Scientist: The target is a pyridoxamine 5'-phosphate oxidase family protein from Actinomycetota.

Target sequence: MVRTQANSEPTTERPDMEDYGVPSDLEGTLPWHWASERLVRNRNYWVVTADRSGRPHSMPVWGVWRPDVNDFWFSCSPKSRKARNVAQNPAYVVTVDDTVECVSVEGRARIVDVDTEATDLDDVVSSYLSKYWEDPTEHAEMEAFLRSHTVIAVTPERAFGVIERADEFSERATRWSW

Starting minibinder: SDAEVNYRILLRMVERGDERAVYEHIFFLINHFGLAGGEDDEEARQIREVIARILRELPAHRRRQ

The predicted pose of the binder on its target:
Amino acid sequence: MVRTQANSEPTTERPDMEDYGVPSDLEGTLPWHWASERLVRNRNYWVVTADRSGRPHSMPVWGVWRPDVNDFWFSCSPKSRKARNVAQNPAYVVTVDDTVECVSVEGRARIVDVDTEATDLDDVVSSYLSKYWEDPTEHAEMEAFLRSHTVIAVTPERAFGVIERADEFSERATRWSW
Amino acid sequence: SDAEVNYRILLRMVERGDERAVYEHIFFLINHFGLAGGEDDEEARQIREVIARILRELPAHRRRQ
């Protein structure tokens, strides 16, 4: 049985935005905790996948960010465009739905192997159910449904945080890398 | 089937008057099956029919005018 190791906390840095007044020093950057909290509490995520030729597909999804691991998990039909794209091209973007306090994560997706990743899958399914179905009467049927469909996990490579408010746009702009 | 399971779940939500849960679950189904992106395999078609049936059961939807 294999359990996914936690990704390290990312390195904090500045995006290459000097033309927009973003400082080169790290004073005023957003801590990773700021982004992680938003990734955890966000309910509807915009995700971008691409086919083999790089043609993008964007759809909203429900999903789980694991703050103790730093990864994103979601479920979809195995016949969906998202599932087909991930099978051909692991490039992936997930963003929170807030466009003022923006968090965008770029990374690599994989289709979860239910046999070798069973412990992580059990934890994620439990979190997913409690997050999205407040009434536990649906949990048993929804667990069976989710386990019979495709689950995708995304390992982050870079993340961006920007706050679209005049006094914070330049000062707070932050990039994180793993 | 996926259609039967989700119809039962949605119908229970309708019957208990939980319209917020109904719309959230419909949103989940639309995205999970890729319905807005035009997916039309047999499962996707069945889920579309479930959504349509449930929306006809909602009082707000039926009285919207």

All structures and changes in binding here are computed predictions, not measurements.

The first mutant combines F28M and E39D. The binder's Phe28, in helix 2, sits among the target's Trp62, Tyr128, Trp133, Met142 and Phe145, while its loop residue Glu39 meets the target's Ser80, Arg81 and Arg84. How does binding compare with the start?

Colleague: It is predicted to be comparable, so the start remains the baseline. Met28 keeps only the target's Trp62 and Phe145, and Asp39 only the salt bridge to Arg84. The thinner contacts don't explain why the result holds steady.

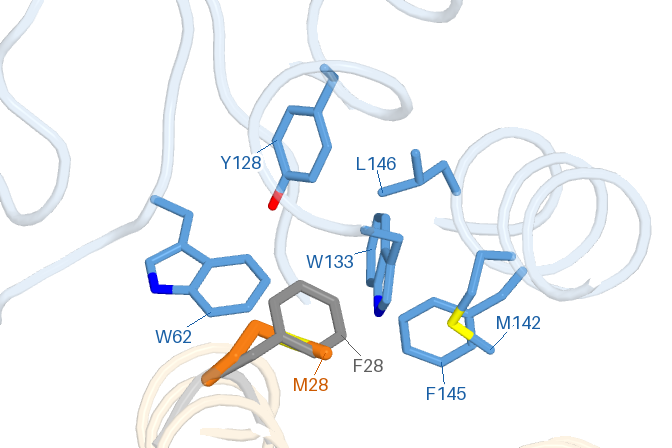
F28M, with the old side chain gray, the new one orange, and target residues including Trp62, Trp133 and Phe145 blue. These views use one predicted model apiece and draw its polar contacts as dashes; the text goes by what most predictions agree on, which may be fewer bonds.

Scientist: The binder's His32, in helix 2, lies against the target's Ser75, Cys76, Ser77, Phe145 and His149, hydrogen bonding to Ser77 and His149. Is H32F worth pursuing?

Colleague: Yes, it is predicted to bind better, and it becomes the baseline. Phe32 gives up the side-chain hydrogen bonds but keeps the same neighbours and the backbone bond to the target's Ser77. A larger, less polar ring probably fills this pocket better and is easier to bury.

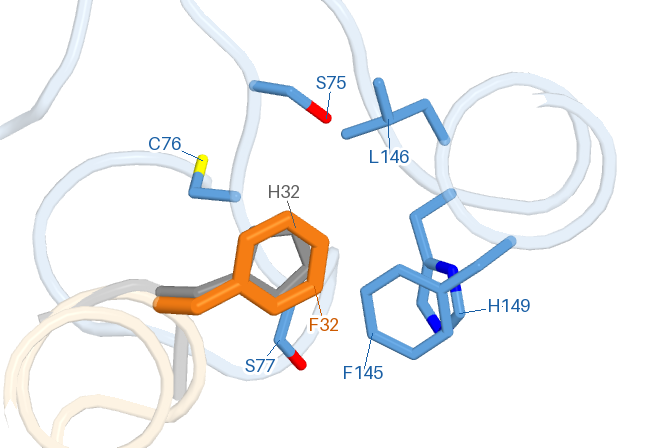
H32F beside the target's Ser75, Cys76, Ser77, Phe145 and His149.

Scientist: In helix 1, the binder's Asp2 touches the target's Phe145 and hydrogen bonds to His149. Can D2E be regarded as beneficial?

Colleague: No, its computed effect is negligible, and Asp2 stays. Glu2 rests against both of those residues and hydrogen bonds to the target's Ser148 instead, which may be an even trade.

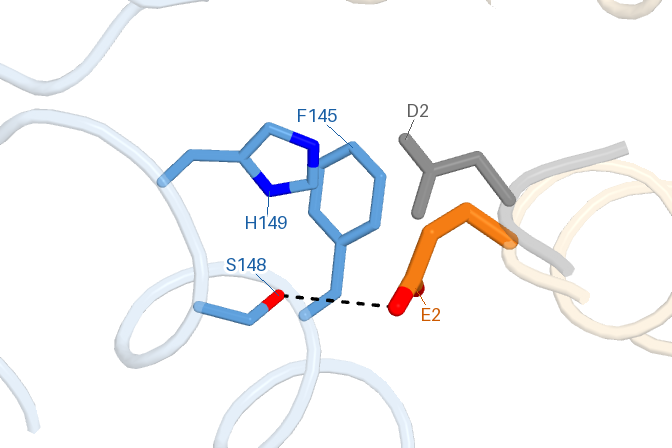
D2E with the target's Phe145, Ser148 and His149.

Scientist: I'm deciding whether to order E24V. The binder's Glu24, in helix 2, leans on the target's Trp62. Does the mutant bind better or worse than the baseline?

Colleague: Worse; predicted binding drops, so Glu24 stays. Val24 still touches that tryptophan, so the local contacts don't explain the drop. Valine's branched side chain may suit the helix less well.

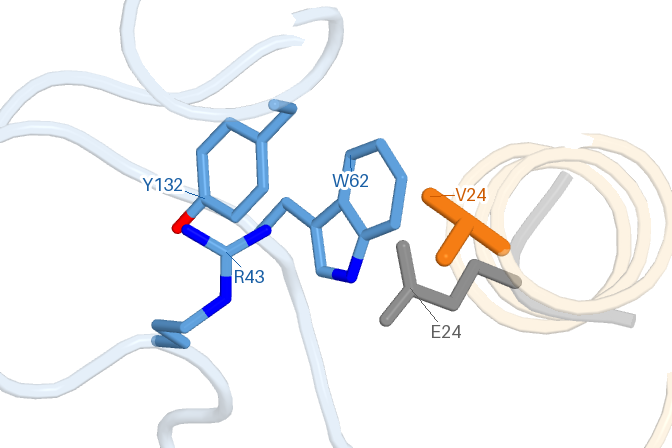
E24V near the target's Arg43, Trp62 and Tyr132.

Scientist: F27K and F32S both fall in helix 2. The binder's Phe27 grazes the target's Asn44, Pro60 and Trp62, and its Phe32 occupies the pocket by the target's Ser77 and Phe145. How does this pair compare with the baseline?

Colleague: It binds far worse in the prediction and is set aside. Lys27 has no stable contact, and Ser32 retains only the backbone bond to the target's Ser77. Emptying the pocket is the likely cause, though neither mutation is tested alone.

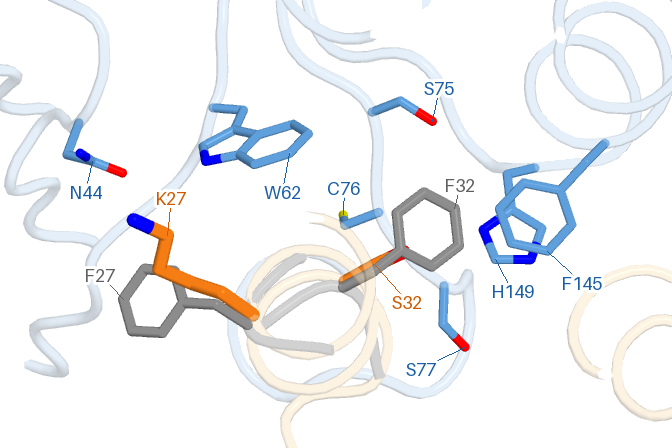
F32S and F27K with target residues including Asn44, Trp62, Ser77 and Phe145.

Scientist: The binder's loop residue Asp41 rests against the target's Lys79. Is D41E worth pursuing?

Colleague: Not for binding, which is predicted to be unchanged, so the baseline stands. Glu41 has no lasting target contact, while the binder's Glu43 gains a hydrogen bond to the target's Ser77. The aspartate's contact seems either minor or easily offset.

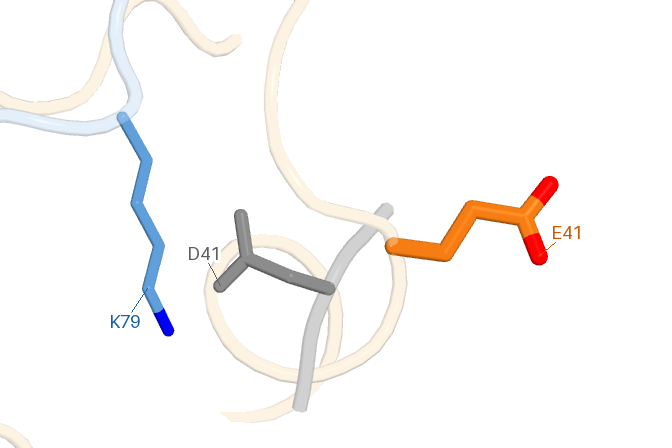
D41E beside the target's Lys79.

Scientist: D41Q puts a neutral amide in place of that same aspartate next to the target's Lys79. Does it count as beneficial?

Colleague: No, it is inconsequential for modelled binding and isn't kept. Gln41 touches the lysine and hydrogen bonds to its backbone. A negative charge appears dispensable here, and a new hydrogen bond may merely replace one with water.

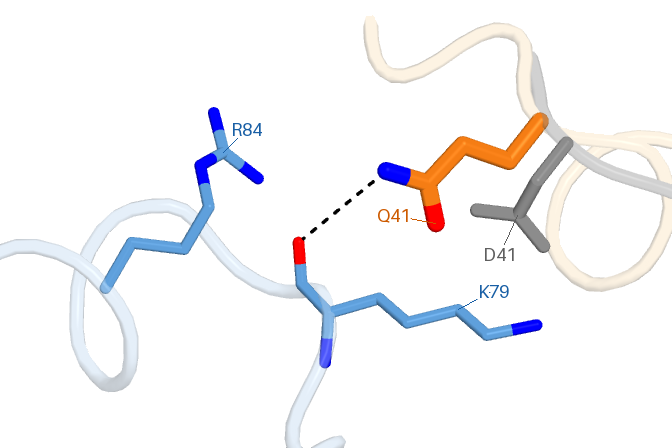
D41Q with the target's Lys79 and Arg84.

Scientist: The binder's Phe33, in helix 2, contacts the target's Ser77 and Phe145. If I order F33Y, should I expect better or worse binding?

Colleague: Neither; expect about the same, so Phe33 stays. Tyr33 meets the same residues, and its hydroxyl finds no hydrogen bond on the target. The shared ring probably does the work.

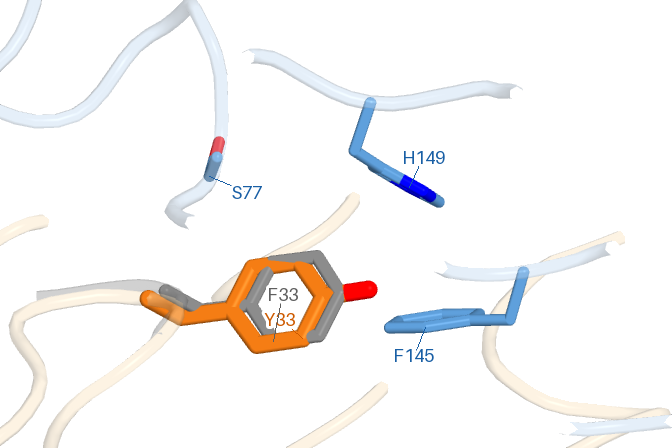
F33Y near the target's Ser77, Phe145 and His149.

Scientist: The binder's His25, in helix 2, hydrogen bonds to the target's Trp133 and nestles against it and Met142. Its Glu39 bonds to the target's Arg81 backbone and pairs with Arg84. Following H25I and E39D, how does binding compare?

Colleague: It is predicted to be far worse, and neither is kept. Ile25 only brushes the target's Trp62 and Trp133, and Asp39 hardly reaches Lys79, Ser80 and Arg84. I suspect the missing histidine, since E39D is tolerated alongside F28M, but this pair cannot settle that.

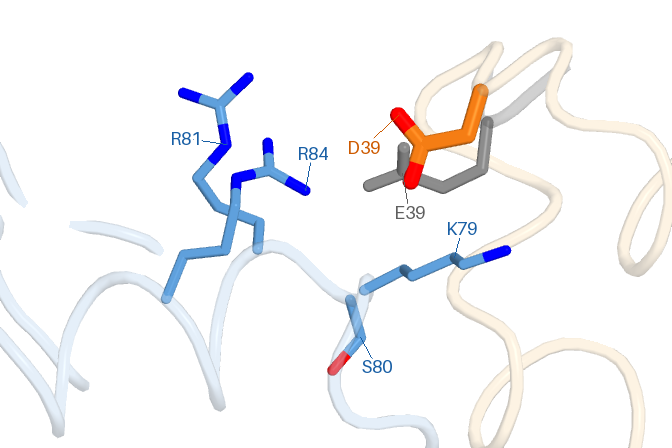
E39D with the target's Lys79, Ser80, Arg81 and Arg84.

Scientist: D41S shrinks the binder's Asp41, which touches the target's Lys79. Is that worth taking further?

Colleague: Not for binding; the prediction is level and the baseline holds. Ser41 makes only glancing contact with the lysine, again suggesting that the aspartate contributes little.

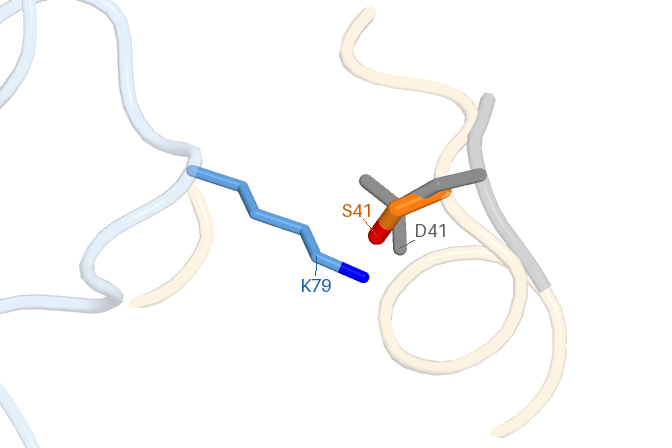
D41S next to the target's Lys79.

Scientist: F32L puts an aliphatic side chain where the binder's Phe32 meets the target's Ser75, Cys76, Ser77, Phe145 and His149. Is it beneficial?

Colleague: No, it is strongly detrimental to predicted binding, so Phe32 stays. Leu32 keeps the same neighbours and backbone bond, so the contacts alone don't explain the loss. My inference is that the pocket prefers a flat aromatic ring, and hydrophobicity is not enough.

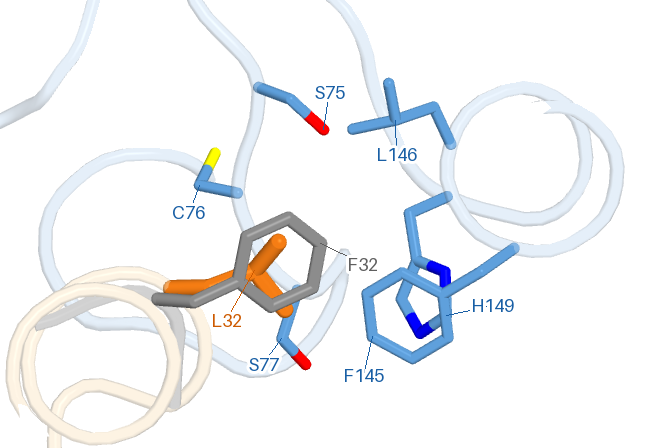
F32L among target residues including Cys76, Ser77, Phe145 and His149.

Scientist: I'm considering ordering F28I. The binder's Phe28 reaches the target's Trp62, Tyr128, Trp133, Met142 and Phe145. Is binding better or worse?

Colleague: Worse; computed binding falls, and the mutation is dropped. Ile28 touches just the target's Val61 and Trp62, and the binder's Arg12 and Met13 lose hold of the target's Glu138. Methionine also sheds contacts here yet is tolerated alongside E39D, so isoleucine's shorter, branched shape may be the trouble.

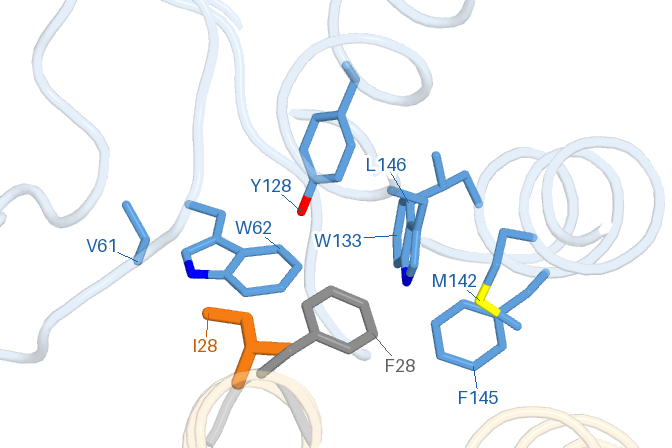
F28I with target residues including Val61, Trp62, Trp133 and Phe145.

Scientist: H25L alone replaces the binder's His25, which bonds to the target's Trp133 and touches Met142. How does it compare with the baseline?

Colleague: It is predicted to bind far worse, so His25 stays. Leu25 only skims the target's Trp62 and Trp133, and the binder's Phe28 loses the target's Met142. Neither leucine nor isoleucine offers a flat ring or a side-chain hydrogen bond, which could explain why both mutants suffer.

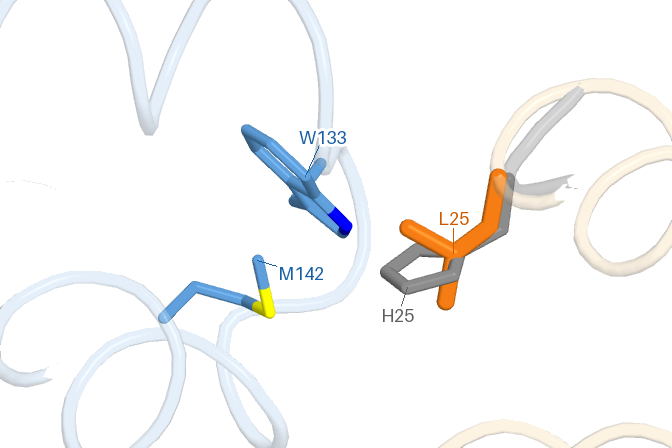
H25L beside the target's Trp133 and Met142.

Scientist: In helix 2, the binder's Phe27 lightly meets the target's Asn44, Pro60 and Trp62. Its Asn31 touches the target's Pro60 and bonds through its own backbone to Lys82. Is F27I with N31M worth pursuing?

Colleague: Not for binding, which is modelled as unchanged, so neither carries forward. Ile27 has no persistent contact, while Met31 keeps the asparagine's partners and adds the target's Val61 and Trp62. The effects may cancel, or both may be small.

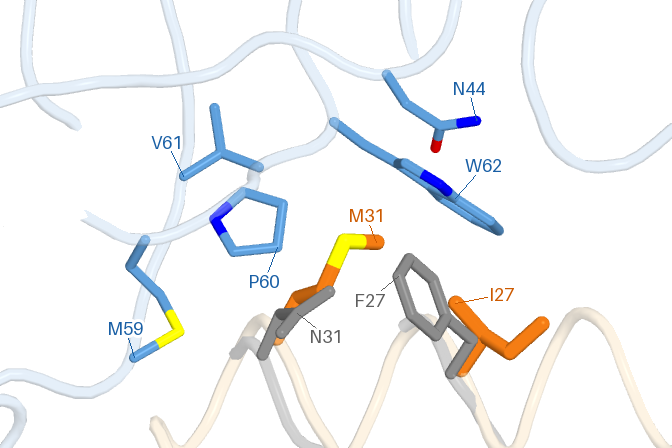
N31M and F27I near the target's Asn44, Met59, Pro60, Val61 and Trp62.

Scientist: The binder's Met13, in helix 1, lies against the target's Glu138, and its Glu43, in helix 3, just reaches the target's Lys79. Can M13V with E43M be called beneficial?

Colleague: No, the pair is predicted to be detrimental and is left out. Neither new residue holds a target contact. Shorter reach at position 13 or the lost charge near the lysine could be responsible.

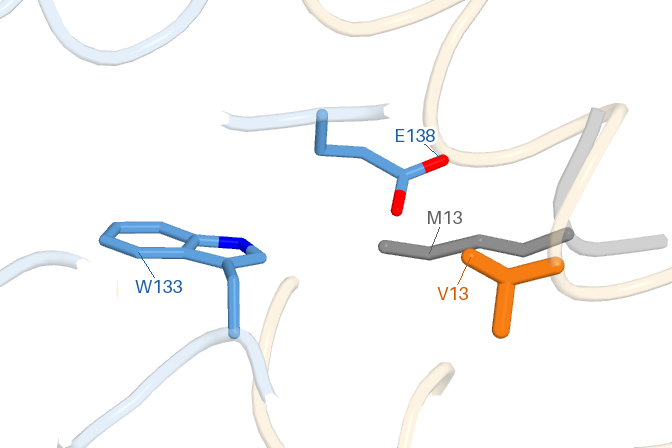
M13V with the target's Trp133 and Glu138.

Scientist: Suppose I order D2Y with F28I. The binder's Asp2 meets the target's Phe145 and His149, and its Phe28 sits in the aromatic cluster around the target's Trp62 and Trp133. Better or worse?

Colleague: Worse; expected binding declines, and the baseline stands. Tyr2 spreads over the target's Ala144, Phe145, Ser148 and His149, but Ile28 again reaches only Val61 and Trp62. Since F28I is unfavorable alone, the tyrosine's broader contact apparently fails to rescue it.

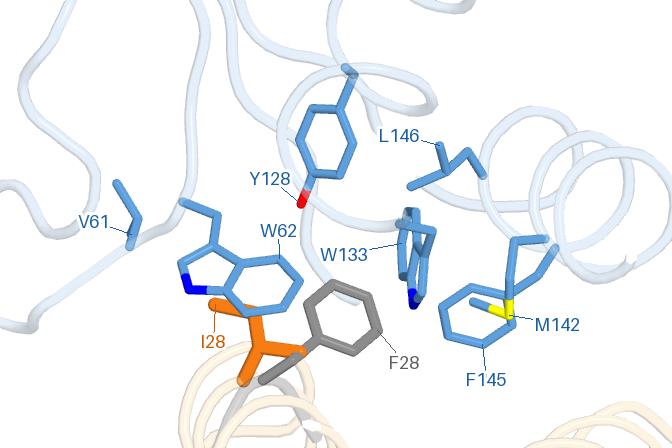
F28I amid target residues including Val61, Trp62, Tyr128 and Met142.

Scientist: The binder's Ile9, in helix 1, touches the target's Glu138, Glu141 and Met142, while its loop residue Gly37 has no regular partner. How does I9V with G37E compare with the baseline?

Colleague: It is predicted to bind better, and both mutations join H32F in the baseline. Val9 keeps the target's Glu138 and Met142. Glu37 hydrogen bonds to the target's His57 and lies against it and Met59. That new foothold on a strand plausibly helps, though the credit cannot be assigned to either mutation alone.

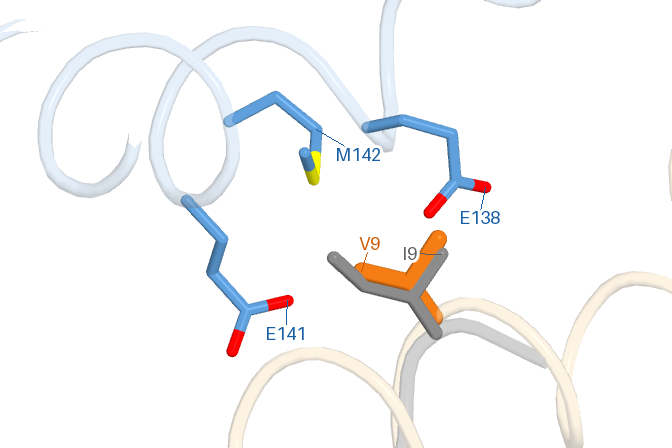
I9V beside the target's Glu138, Glu141 and Met142.

Scientist: On this baseline, the binder's Asp41 still touches the target's Lys79. Is D41F worth pursuing?

Colleague: Yes, predicted binding improves, and it is kept. Phe41 rests on the same lysine, and the binder's Met13 regains a contact with the target's Glu138. The ring may cover the lysine's hydrocarbon stem better than glutamate, glutamine or serine can, though those comparisons use the earlier baseline.

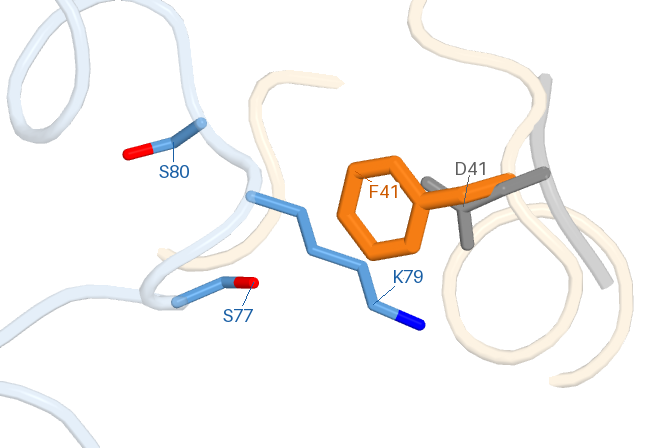
D41F with the target's Ser77, Lys79 and Ser80.

Scientist: Which design ranks best overall?

Colleague: The one carrying I9V, H32F, G37E and D41F. It is predicted to bind far better than the start, and its interface is modelled with confidence.

Its sequence: SDAEVNYRVLLRMVERGDERAVYEHIFFLINFFGLAEGEDFEEARQIREVIARILRELPAHRRRQ

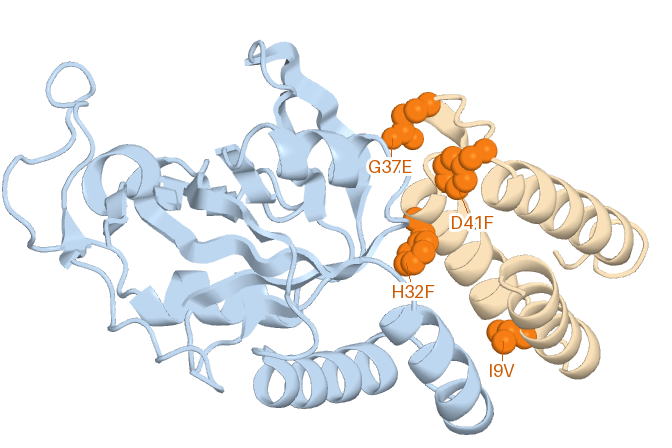
The whole final complex, with the target pale blue, the binder pale orange, and side chains that differ from the start as orange spheres.

Scientist: So what does this target want from a binder?

Colleague: The predictions favor rings along the binder's helix 2. His25 supplies a hydrogen bond to the target's Trp133, Phe28 spans the target's cluster around Trp62 and Phe145, and Phe32 fills the target's pocket by Ser77 and His149. Binder position 33 accepts phenylalanine or tyrosine.

In helix 1, the binder's Arg8, Arg12 and Arg16 form modelled salt bridges with the target's acidic patch of Asp135, Glu138 and Glu141, though no mutant tests them. In the binder's loop, the predictions favor Phe41 against the target's Lys79 and, together with Val9, Glu37 beside the target's His57. Polar swaps at binder positions 2 and 41 make little difference.

The predictions argue against leucine at binder positions 25 and 32, isoleucine at 28 and valine at 24, as well as the pairs F27K with F32S, H25I with E39D, and M13V with E43M. Side-chain shape seems to matter more than simply adding hydrophobicity or hydrogen bonds.